The target is citrate lyase acyl carrier protein from Phascolarctobacterium.

Target sequence: MVFHGSESACGTNSKGDAIVTIEITKKDGIQIEIVSKVLKKYGESIKESVLEILHAFKIENANVLVEDFGALDFVIRARTETAVRRNLALKEA

Starting nanobody, numbered sequentially along the chain: QVQLVESGGGLVQVGGSLRLSCVVSGSIGRTYIIGWYRQAPGKRREMVADIFSSGRTNYAGSVKGRFTISRDNAKKTSYLQMNNVKPEDTGVYYCRLFSNSSYWGQGTQVTVSS

The two are predicted to dock like this:
Amino acid sequence: MVFHGSESACGTNSKGDAIVTIEITKKDGIQIEIVSKVLKKYGESIKESVLEILHAFKIENANVLVEDFGALDFVIRARTETAVRRNLALKEA
Amino acid sequence: QVQLVESGGGLVQVGGSLRLSCVVSGSIGRTYIIGWYRQAPGKRREMVADIFSSGRTNYAGSVKGRFTISRDNAKKTSYLQMNNVKPEDTGVYYCRLFSNSSYWGQGTQVTVSS
């Protein structure tokens, strides 16, 4: 995933956490890349959790990187929401 | 190519029921949100209901308790059951698929008459 200097992130590399990095963009839809450190977790549930937050915020275009260290879906949603809010705050500055 | 086709629209009496269908064709993977939206004349398109691949649902307050969204993932189909319809439910109903992109159907007209 390539970011263009306007990304925001939330989370840590601790066990049971994830780092979600987002850059809200103006075109080319939603691009989600998932890097998981836990082989037993399917990327589809992580993708759904990210999409749920983007949908709630009416975000149609974004680059998203999820670095998963064994996070539950509610953790993914929380990190995504905070990363979204941080990125929106950047646009205001 | 991903295509969405709505069906089931038509004329319905106040207090009546109608069931809309949205069939998704093409290759889209397993993770997507299906939504139903509606647009009355002179108004903006508004969300009516959403359903996630997991089966979780959300409803607009104006339809909660009257409308039910469902999906059959094997058939790639979503249904909107509209019960106890009101005149303000009149409009064009659109199916939306949200994944890496947004896809929209052409819409189906619902008209509530007394």

Every structure and binding outcome here is a computed prediction, and none has been measured.

Round 1 makes two substitutions in the starting nanobody, p.Arg56Pro in CDR2 and p.Phe98Tyr in CDR3. The starting design cannot be placed reliably on the target, so neither old residue has known contacts. The pair is predicted to diminish binding. The variant's position is also uncertain, leaving no contacts to explain the result, and the starting design remains the template, the best design so far.

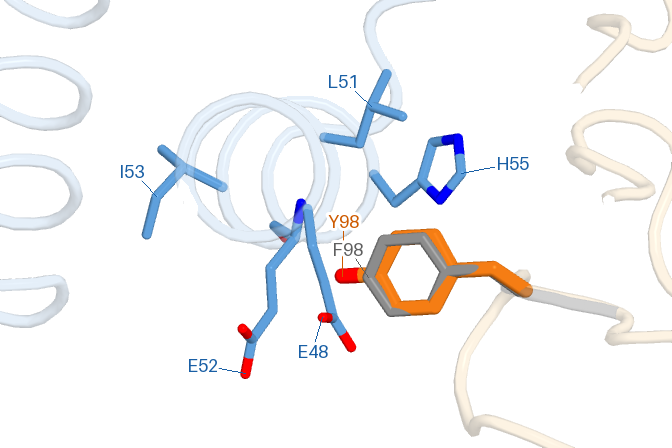
Close-up of p.Phe98Tyr with the old binder laid onto the new pose, showing the old side chain in gray, the new one in orange and target residues, including Leu51 and His55, in blue. Each close-up shows one of several predicted models, with close polar atoms joined by dashes; only those that persist from model to model count as bonds in the text.

Round 2 tries p.Thr31Ile in CDR1, where the threonine has no established partners. The substitution is predicted to be deleterious. Isoleucine is larger and more hydrophobic, but without a dependable complex the cause is unclear. The template stays.

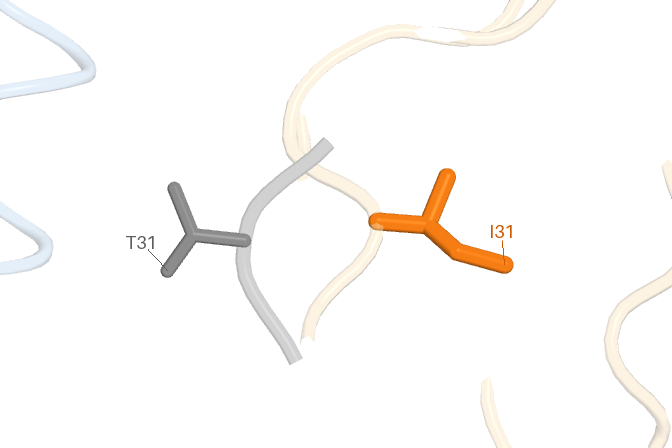
Close-up of p.Thr31Ile, with the old binder laid onto the new pose and no target residue near enough to draw.

Round 3 pairs p.Ser54Glu in CDR2 with p.Phe98Tyr, again with no starting contacts to consult. The modelled interface deteriorates. The binding geometry remains unresolved, so neither substitution can be blamed, and both are dropped.

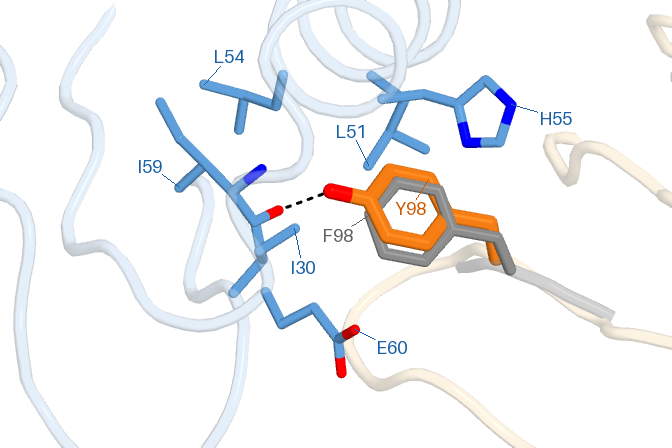
Close-up of p.Phe98Tyr with target Ile30, Leu51, Leu54, His55, Ile59 and Glu60.

Round 4 combines p.Thr31Val with p.Phe98Tyr, both at positions whose contacts are still unknown. Together they are predicted to boost binding greatly, and this design becomes the template.

A well-defined complex now appears. Binder Val31 rests against Glu44, Lys47 and Glu48 on a target helix. Binder Tyr98 nestles among target Ile30, Leu51, Leu54 and His55 and hydrogen-bonds to the backbone of His55 and Ile59. Valine probably suits the hydrocarbon stems of the charged side chains, while tyrosine offers a ring for the hydrophobic patch and a hydroxyl for the backbone beside it. Tyr98 brought no predicted gain with its earlier partners and Val31 is untested alone, so the credit belongs to the pair.

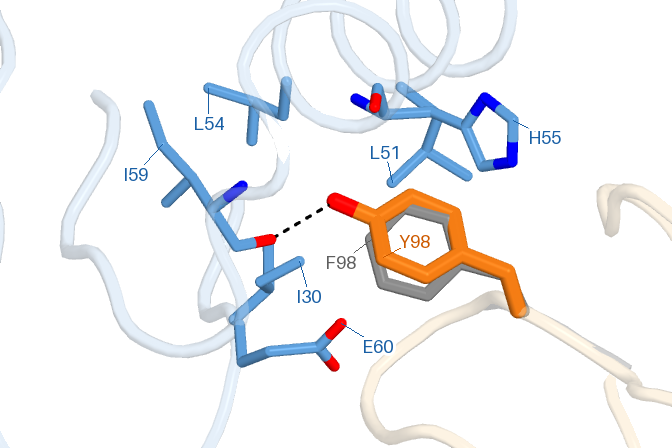
Close-up of p.Phe98Tyr among target Ile30, Leu51, Leu54, His55, Ile59 and Glu60.

Round 5 introduces p.Ile33Val in CDR1 and p.Ser54Thr in CDR2. In the template, Ile33 lies against target Leu51 and His55, and Ser54 hydrogen-bonds to target Glu48 through both backbone and side chain. The modelled interface deteriorates sharply, and the variant can no longer be placed with confidence. Valine may fall short of the helix, or threonine's extra methyl group may disturb the bonds to Glu48. Neither is kept.

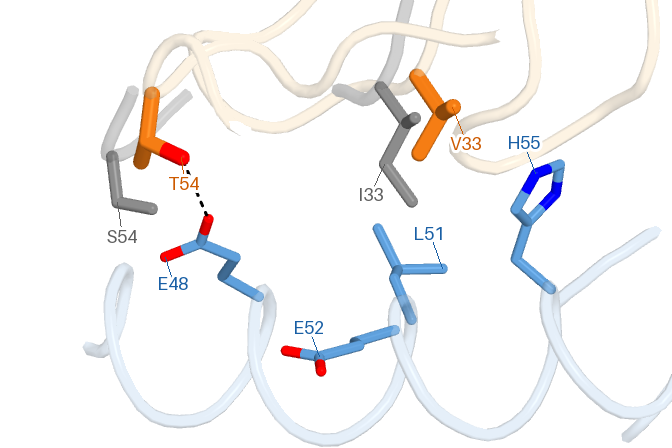
Close-up of p.Ile33Val and p.Ser54Thr with target Glu48, Leu51, Glu52 and His55.

Round 6 tests p.Phe52Asn in CDR2 and p.Asn100Met in CDR3. Binder Phe52 leans on target Glu52, while binder Asn100 shares a backbone-to-backbone hydrogen bond with Ile30 on a target strand. The combination is predicted to be beneficial, and both substitutions enter the template.

Binder Asn52 now touches target Glu48. Met100 retains the backbone bond and adds side-chain contact with target Ile30, Ile32 and Lys47. A small polar residue may suit the acidic helix surface better than phenylalanine, and methionine covers more of the strand, but this round cannot separate the two effects.

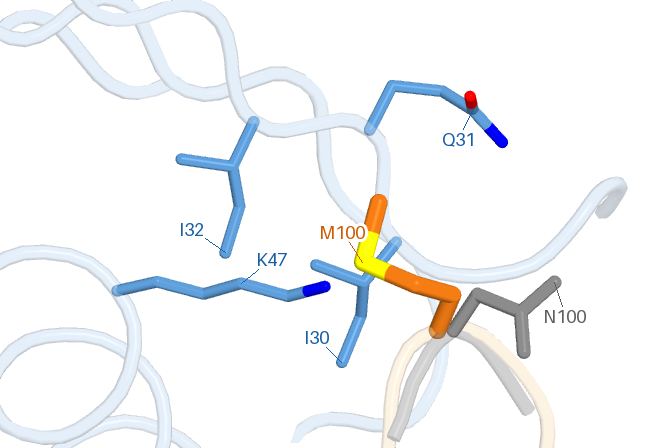
Close-up of p.Asn100Met with target Ile30, Gln31, Ile32 and Lys47.

Round 7 brings p.Arg96Trp and p.Tyr98Val into CDR3. Arg96 forms a salt bridge with Glu60 in a target loop, and Tyr98 occupies the patch around target Leu51 and His55. The substitutions are predicted to be strongly deleterious, so the template is unchanged. No reliable complex emerges. Tryptophan cannot supply the positive charge, and valine has neither tyrosine's reach nor its hydroxyl, so either loss could be responsible.

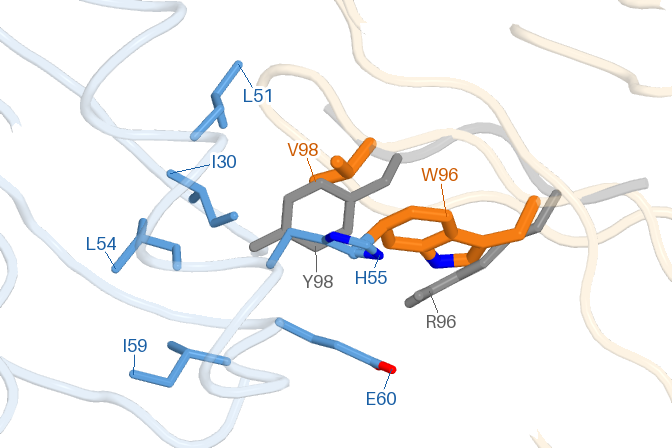
Close-up of p.Arg96Trp and p.Tyr98Val with target Ile30, Leu51, Leu54, His55, Ile59 and Glu60.

Round 8 makes the single substitution p.Arg56Asp in CDR2. The arginine lies against target Glu52 and forms a salt bridge with it, though it also sits near the like charge of target Arg77. Reversing the charge is predicted to diminish binding severely, and Arg56 stays. The variant's placement is uncertain, but a short acidic side chain would lose the bridge and could repel Glu52. That cost apparently outweighs any relief near Arg77.

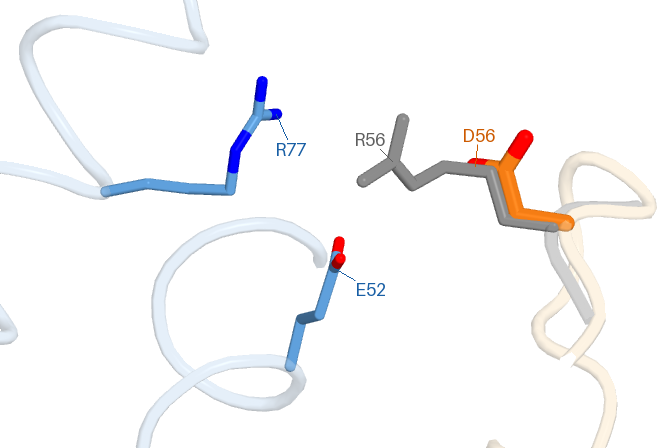
Close-up of p.Arg56Asp with target Glu52 and Arg77, the variant laid onto the template's pose.

Round 9 tries p.Tyr98Gln. The tyrosine contacts target Ile30, Leu51, Leu54 and His55 and hydrogen-bonds to the target backbone. The modelled interface deteriorates drastically, leaving no trustworthy binding position, and the substitution is discarded. Glutamine can form hydrogen bonds but lacks a broad nonpolar face, which suggests that this patch needs the ring as well as a polar tip.

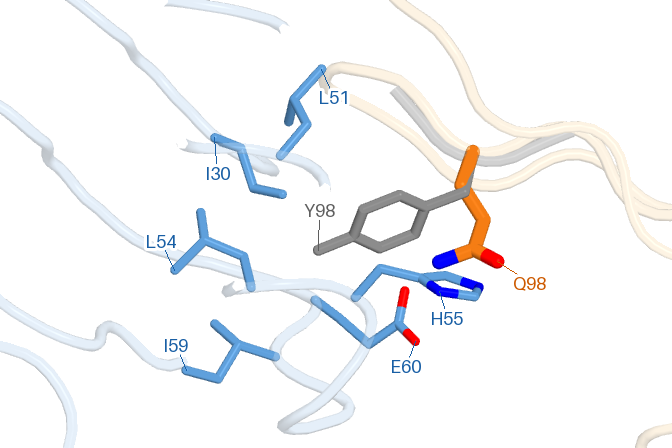
Close-up of p.Tyr98Gln with target Ile30, Leu51, Leu54, His55, Ile59 and Glu60, the variant laid onto the template's pose.

Round 10 joins p.Tyr98Asn to p.Ser99Lys in CDR3. Tyr98 fills the same patch, whereas Ser99 only grazes target Ile30 and Leu51. This pair is predicted to be highly deleterious and is set aside. The model cannot settle on a complex. Losing the ring may be explanation enough, given round 9, so little can be concluded about the lysine.

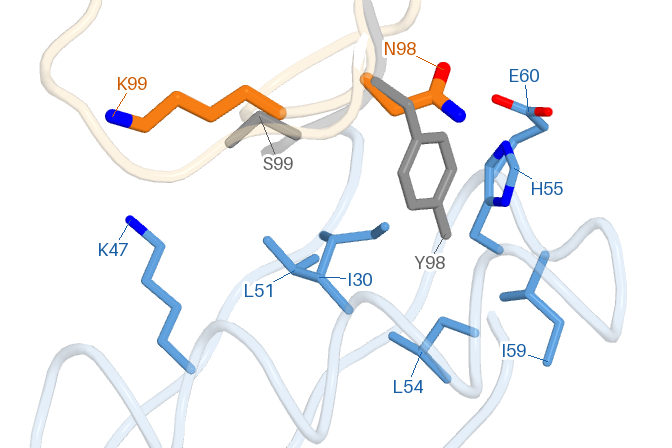
Close-up of p.Tyr98Asn and p.Ser99Lys with target residues including Ile30, Lys47, Leu51 and His55, the variant laid onto the template's pose.

Round 11 applies p.Arg30His and p.Val31Asp to CDR1. Binder Arg30 makes a salt bridge with target Glu44, and Val31 sits against target Glu44, Lys47 and Glu48. The changes are predicted to diminish binding greatly, and the template holds. There is no dependable geometry to inspect, but histidine is shorter than arginine and mostly uncharged, while aspartate would bring a negative charge close to the glutamates. Both probably suit this acidic stretch poorly.

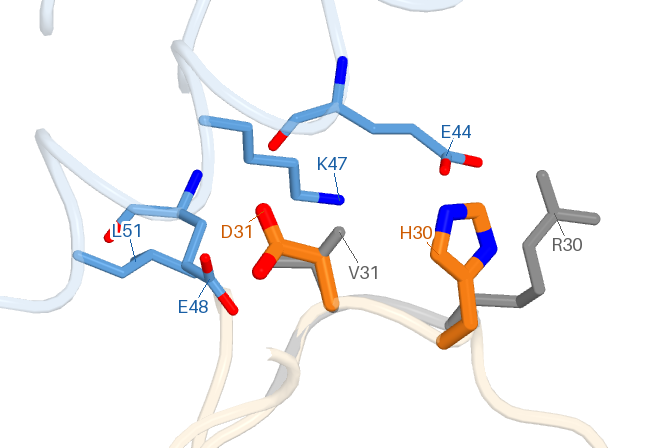
Close-up of p.Arg30His and p.Val31Asp with target Glu44, Lys47, Glu48 and Leu51, the variant laid onto the template's pose.

Round 12 combines p.Val31Ala with p.Asn52Arg. Binder Val31 touches target Glu44, Lys47 and Glu48, and binder Asn52 also meets Glu48. The modelled interface deteriorates substantially, and neither substitution is carried forward.

Ala31 still reaches Lys47 and Glu48 but no longer Glu44, while binder Arg52 gains contact and a salt bridge with target Glu52. Elsewhere, binder Arg30 loses its bridge to Glu44, and the backbones of binder Ser53 and Ser54 lose their hydrogen bonds to Glu48, although the Ser53 side chain gains one. The new bridge seems not to repay the disruption of neighboring contacts.

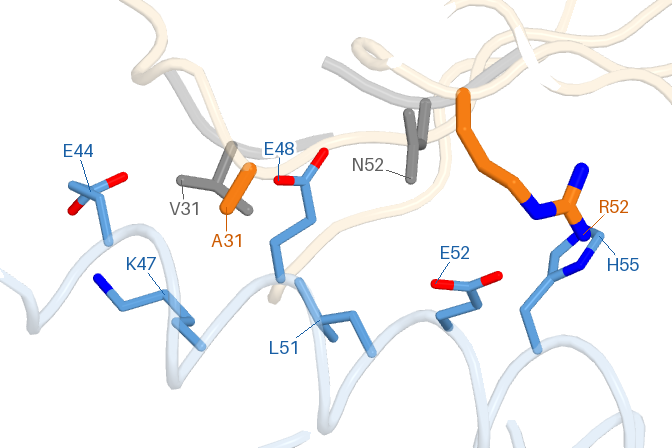
Close-up of p.Val31Ala and p.Asn52Arg with target Glu44, Lys47, Glu48, Leu51, Glu52 and His55.

Round 13 pairs p.Ile33Val with p.Ser53Gly in CDR2. In the current template, Ile33 touches target His55, and the Ser53 backbone hydrogen-bonds to target Glu48. The pair is predicted to be markedly deleterious and is dropped. Val33 and Gly53 preserve those contacts, though binder Tyr98 loses its bond to the His55 backbone. Looser packing or a more flexible loop may contribute, but the contacts do not fully explain so large an effect.

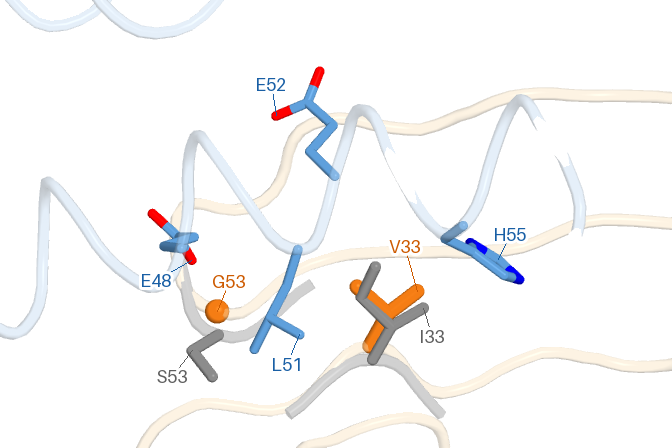
Close-up of p.Ile33Val and p.Ser53Gly with target Glu48, Leu51, Glu52 and His55.

Round 14 tests p.Arg96Val and p.Ser99His. Arg96 pairs with target Glu60, and Ser99 brushes target Ile30 and Leu51. Together the substitutions are predicted to diminish binding steeply, so the template stands. The variant has no reliable placement. Valine cannot make the salt bridge, and histidine may crowd a spot where serine fits, though their shares of the effect are unknown.

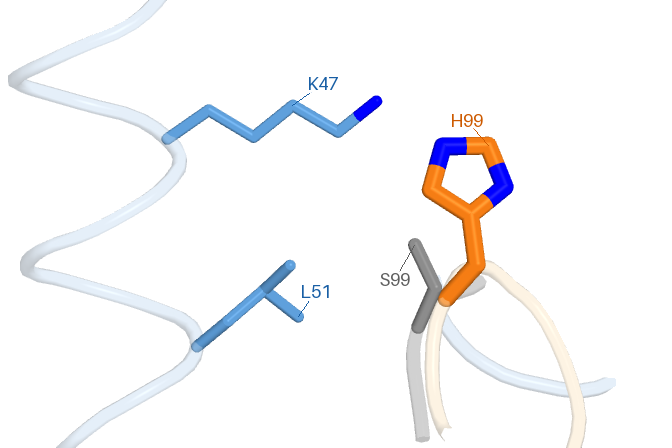
Close-up of p.Ser99His with target Lys47 and Leu51, the variant laid onto the template's pose.

Round 15 makes p.Arg96Tyr alone, replacing the salt-bridge partner of target Glu60. The substitution is predicted to be deleterious, and Arg96 is retained. The complex persists, with Tyr96 resting on target His55 and binder Ser102 picking up a hydrogen bond to Glu60. These contacts appear to be an incomplete replacement for the charge pair. The milder decline suggests that rounds 7 and 14 suffer from more than the missing bridge.

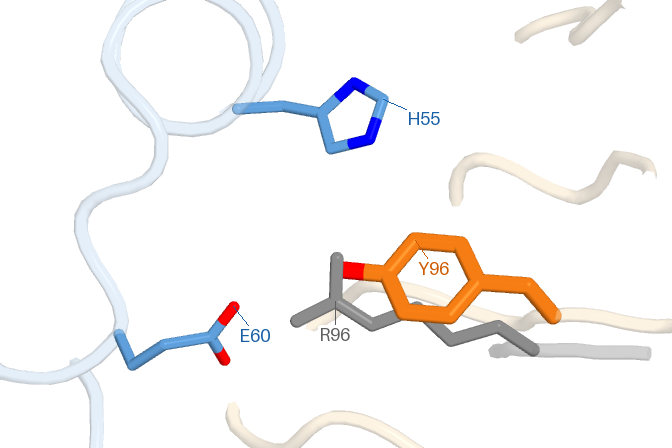
Close-up of p.Arg96Tyr with target His55 and Glu60.

Round 16 tries p.Met100Asn, a return to the starting residue. Met100 touches target Ile30, Ile32 and Lys47 and shares a backbone hydrogen bond with Ile30. The modelled interface improves, and the variant becomes the template.

Asn100 keeps the backbone bond, and its side chain hydrogen-bonds to both the Ile30 backbone and Lys47. This strand edge seems to favor well-placed polar bonds over methionine's extra packing. The design now differs from the round 4 template only by p.Phe52Asn, which therefore accounts for the predicted gain in round 6.

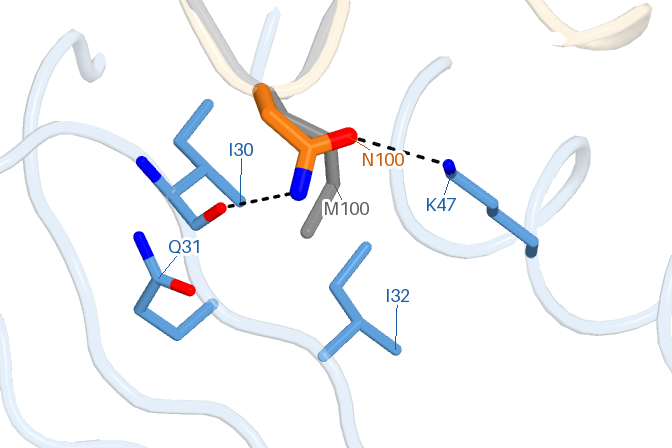
Close-up of p.Met100Asn with target Ile30, Gln31, Ile32 and Lys47.

Round 17 combines p.Asn52Tyr with p.Arg56Asp. Binder Asn52 touches target Glu48, and Arg56 bridges to target Glu52 near target Arg77. The modelled interface deteriorates heavily, no credible complex is found, and the template is kept. The charge reversal had a similar effect by itself in round 8, so the tyrosine cannot be judged separately.

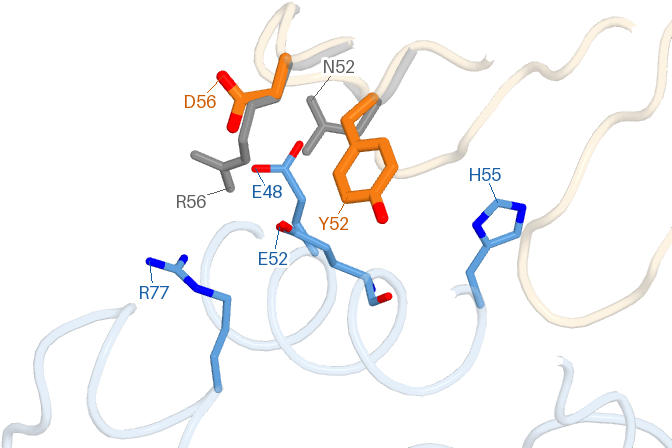
Close-up of p.Asn52Tyr and p.Arg56Asp with target Glu48, Glu52, His55 and Arg77, the variant laid onto the template's pose.

The best design overall is the round 16 template, which carries p.Thr31Val, p.Phe52Asn and p.Phe98Tyr. Its interface is modelled with confidence, and it is predicted to bind far better than the starting nanobody.

Final sequence: QVQLVESGGGLVQVGGSLRLSCVVSGSIGRVYIIGWYRQAPGKRREMVADINSSGRTNYAGSVKGRFTISRDNAKKTSYLQMNNVKPEDTGVYYCRLYSNSSYWGQGTQVTVSS

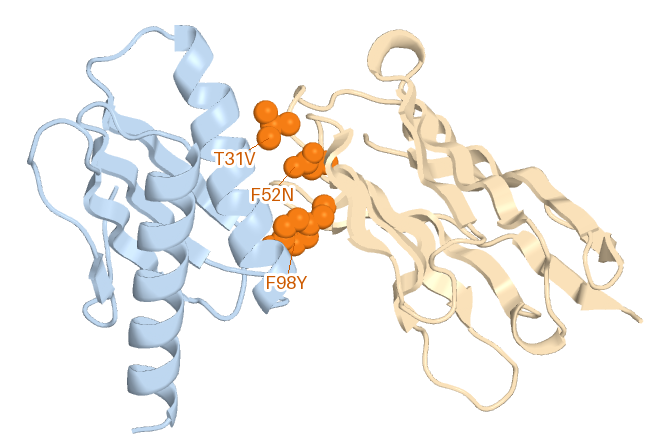
The whole final complex, with the target in pale blue, the binder in pale orange and the side chains that differ from the start as orange spheres.

Against this target, the predictions favor a hydrophobic anchor surrounded by polar and charged contacts. The anchor is binder Tyr98, whose ring lies among target Ile30, Leu51, Leu54 and His55 and whose hydroxyl, in the final model, reaches the backbone of Leu54, His55 and Ile59. Binder Ile33 and Asp50 also rest against His55. Along the helix, the models favor a compact nonpolar valine at binder position 31 and a small polar asparagine at 52, with binder Ser53 and Ser54 hydrogen-bonding to target Glu48. At the strand edge they prefer asparagine to methionine at binder position 100. Binder Arg30, Arg56 and Arg96 supply positive charge for target Glu44, Glu52 and Glu60, respectively.

The predictions disfavor removing the ring at binder position 98, reversing the charge at 56 and giving up the salt bridge at 96. Designs that shorten the binder's side chain at 33, put alanine or aspartate at 31, or enlarge the residue at 99 also fare poorly in the models, though those changes appear only alongside other substitutions. Above all, the models favor preserving this network, since even an added salt bridge can accompany a predicted loss when the contacts around it give way.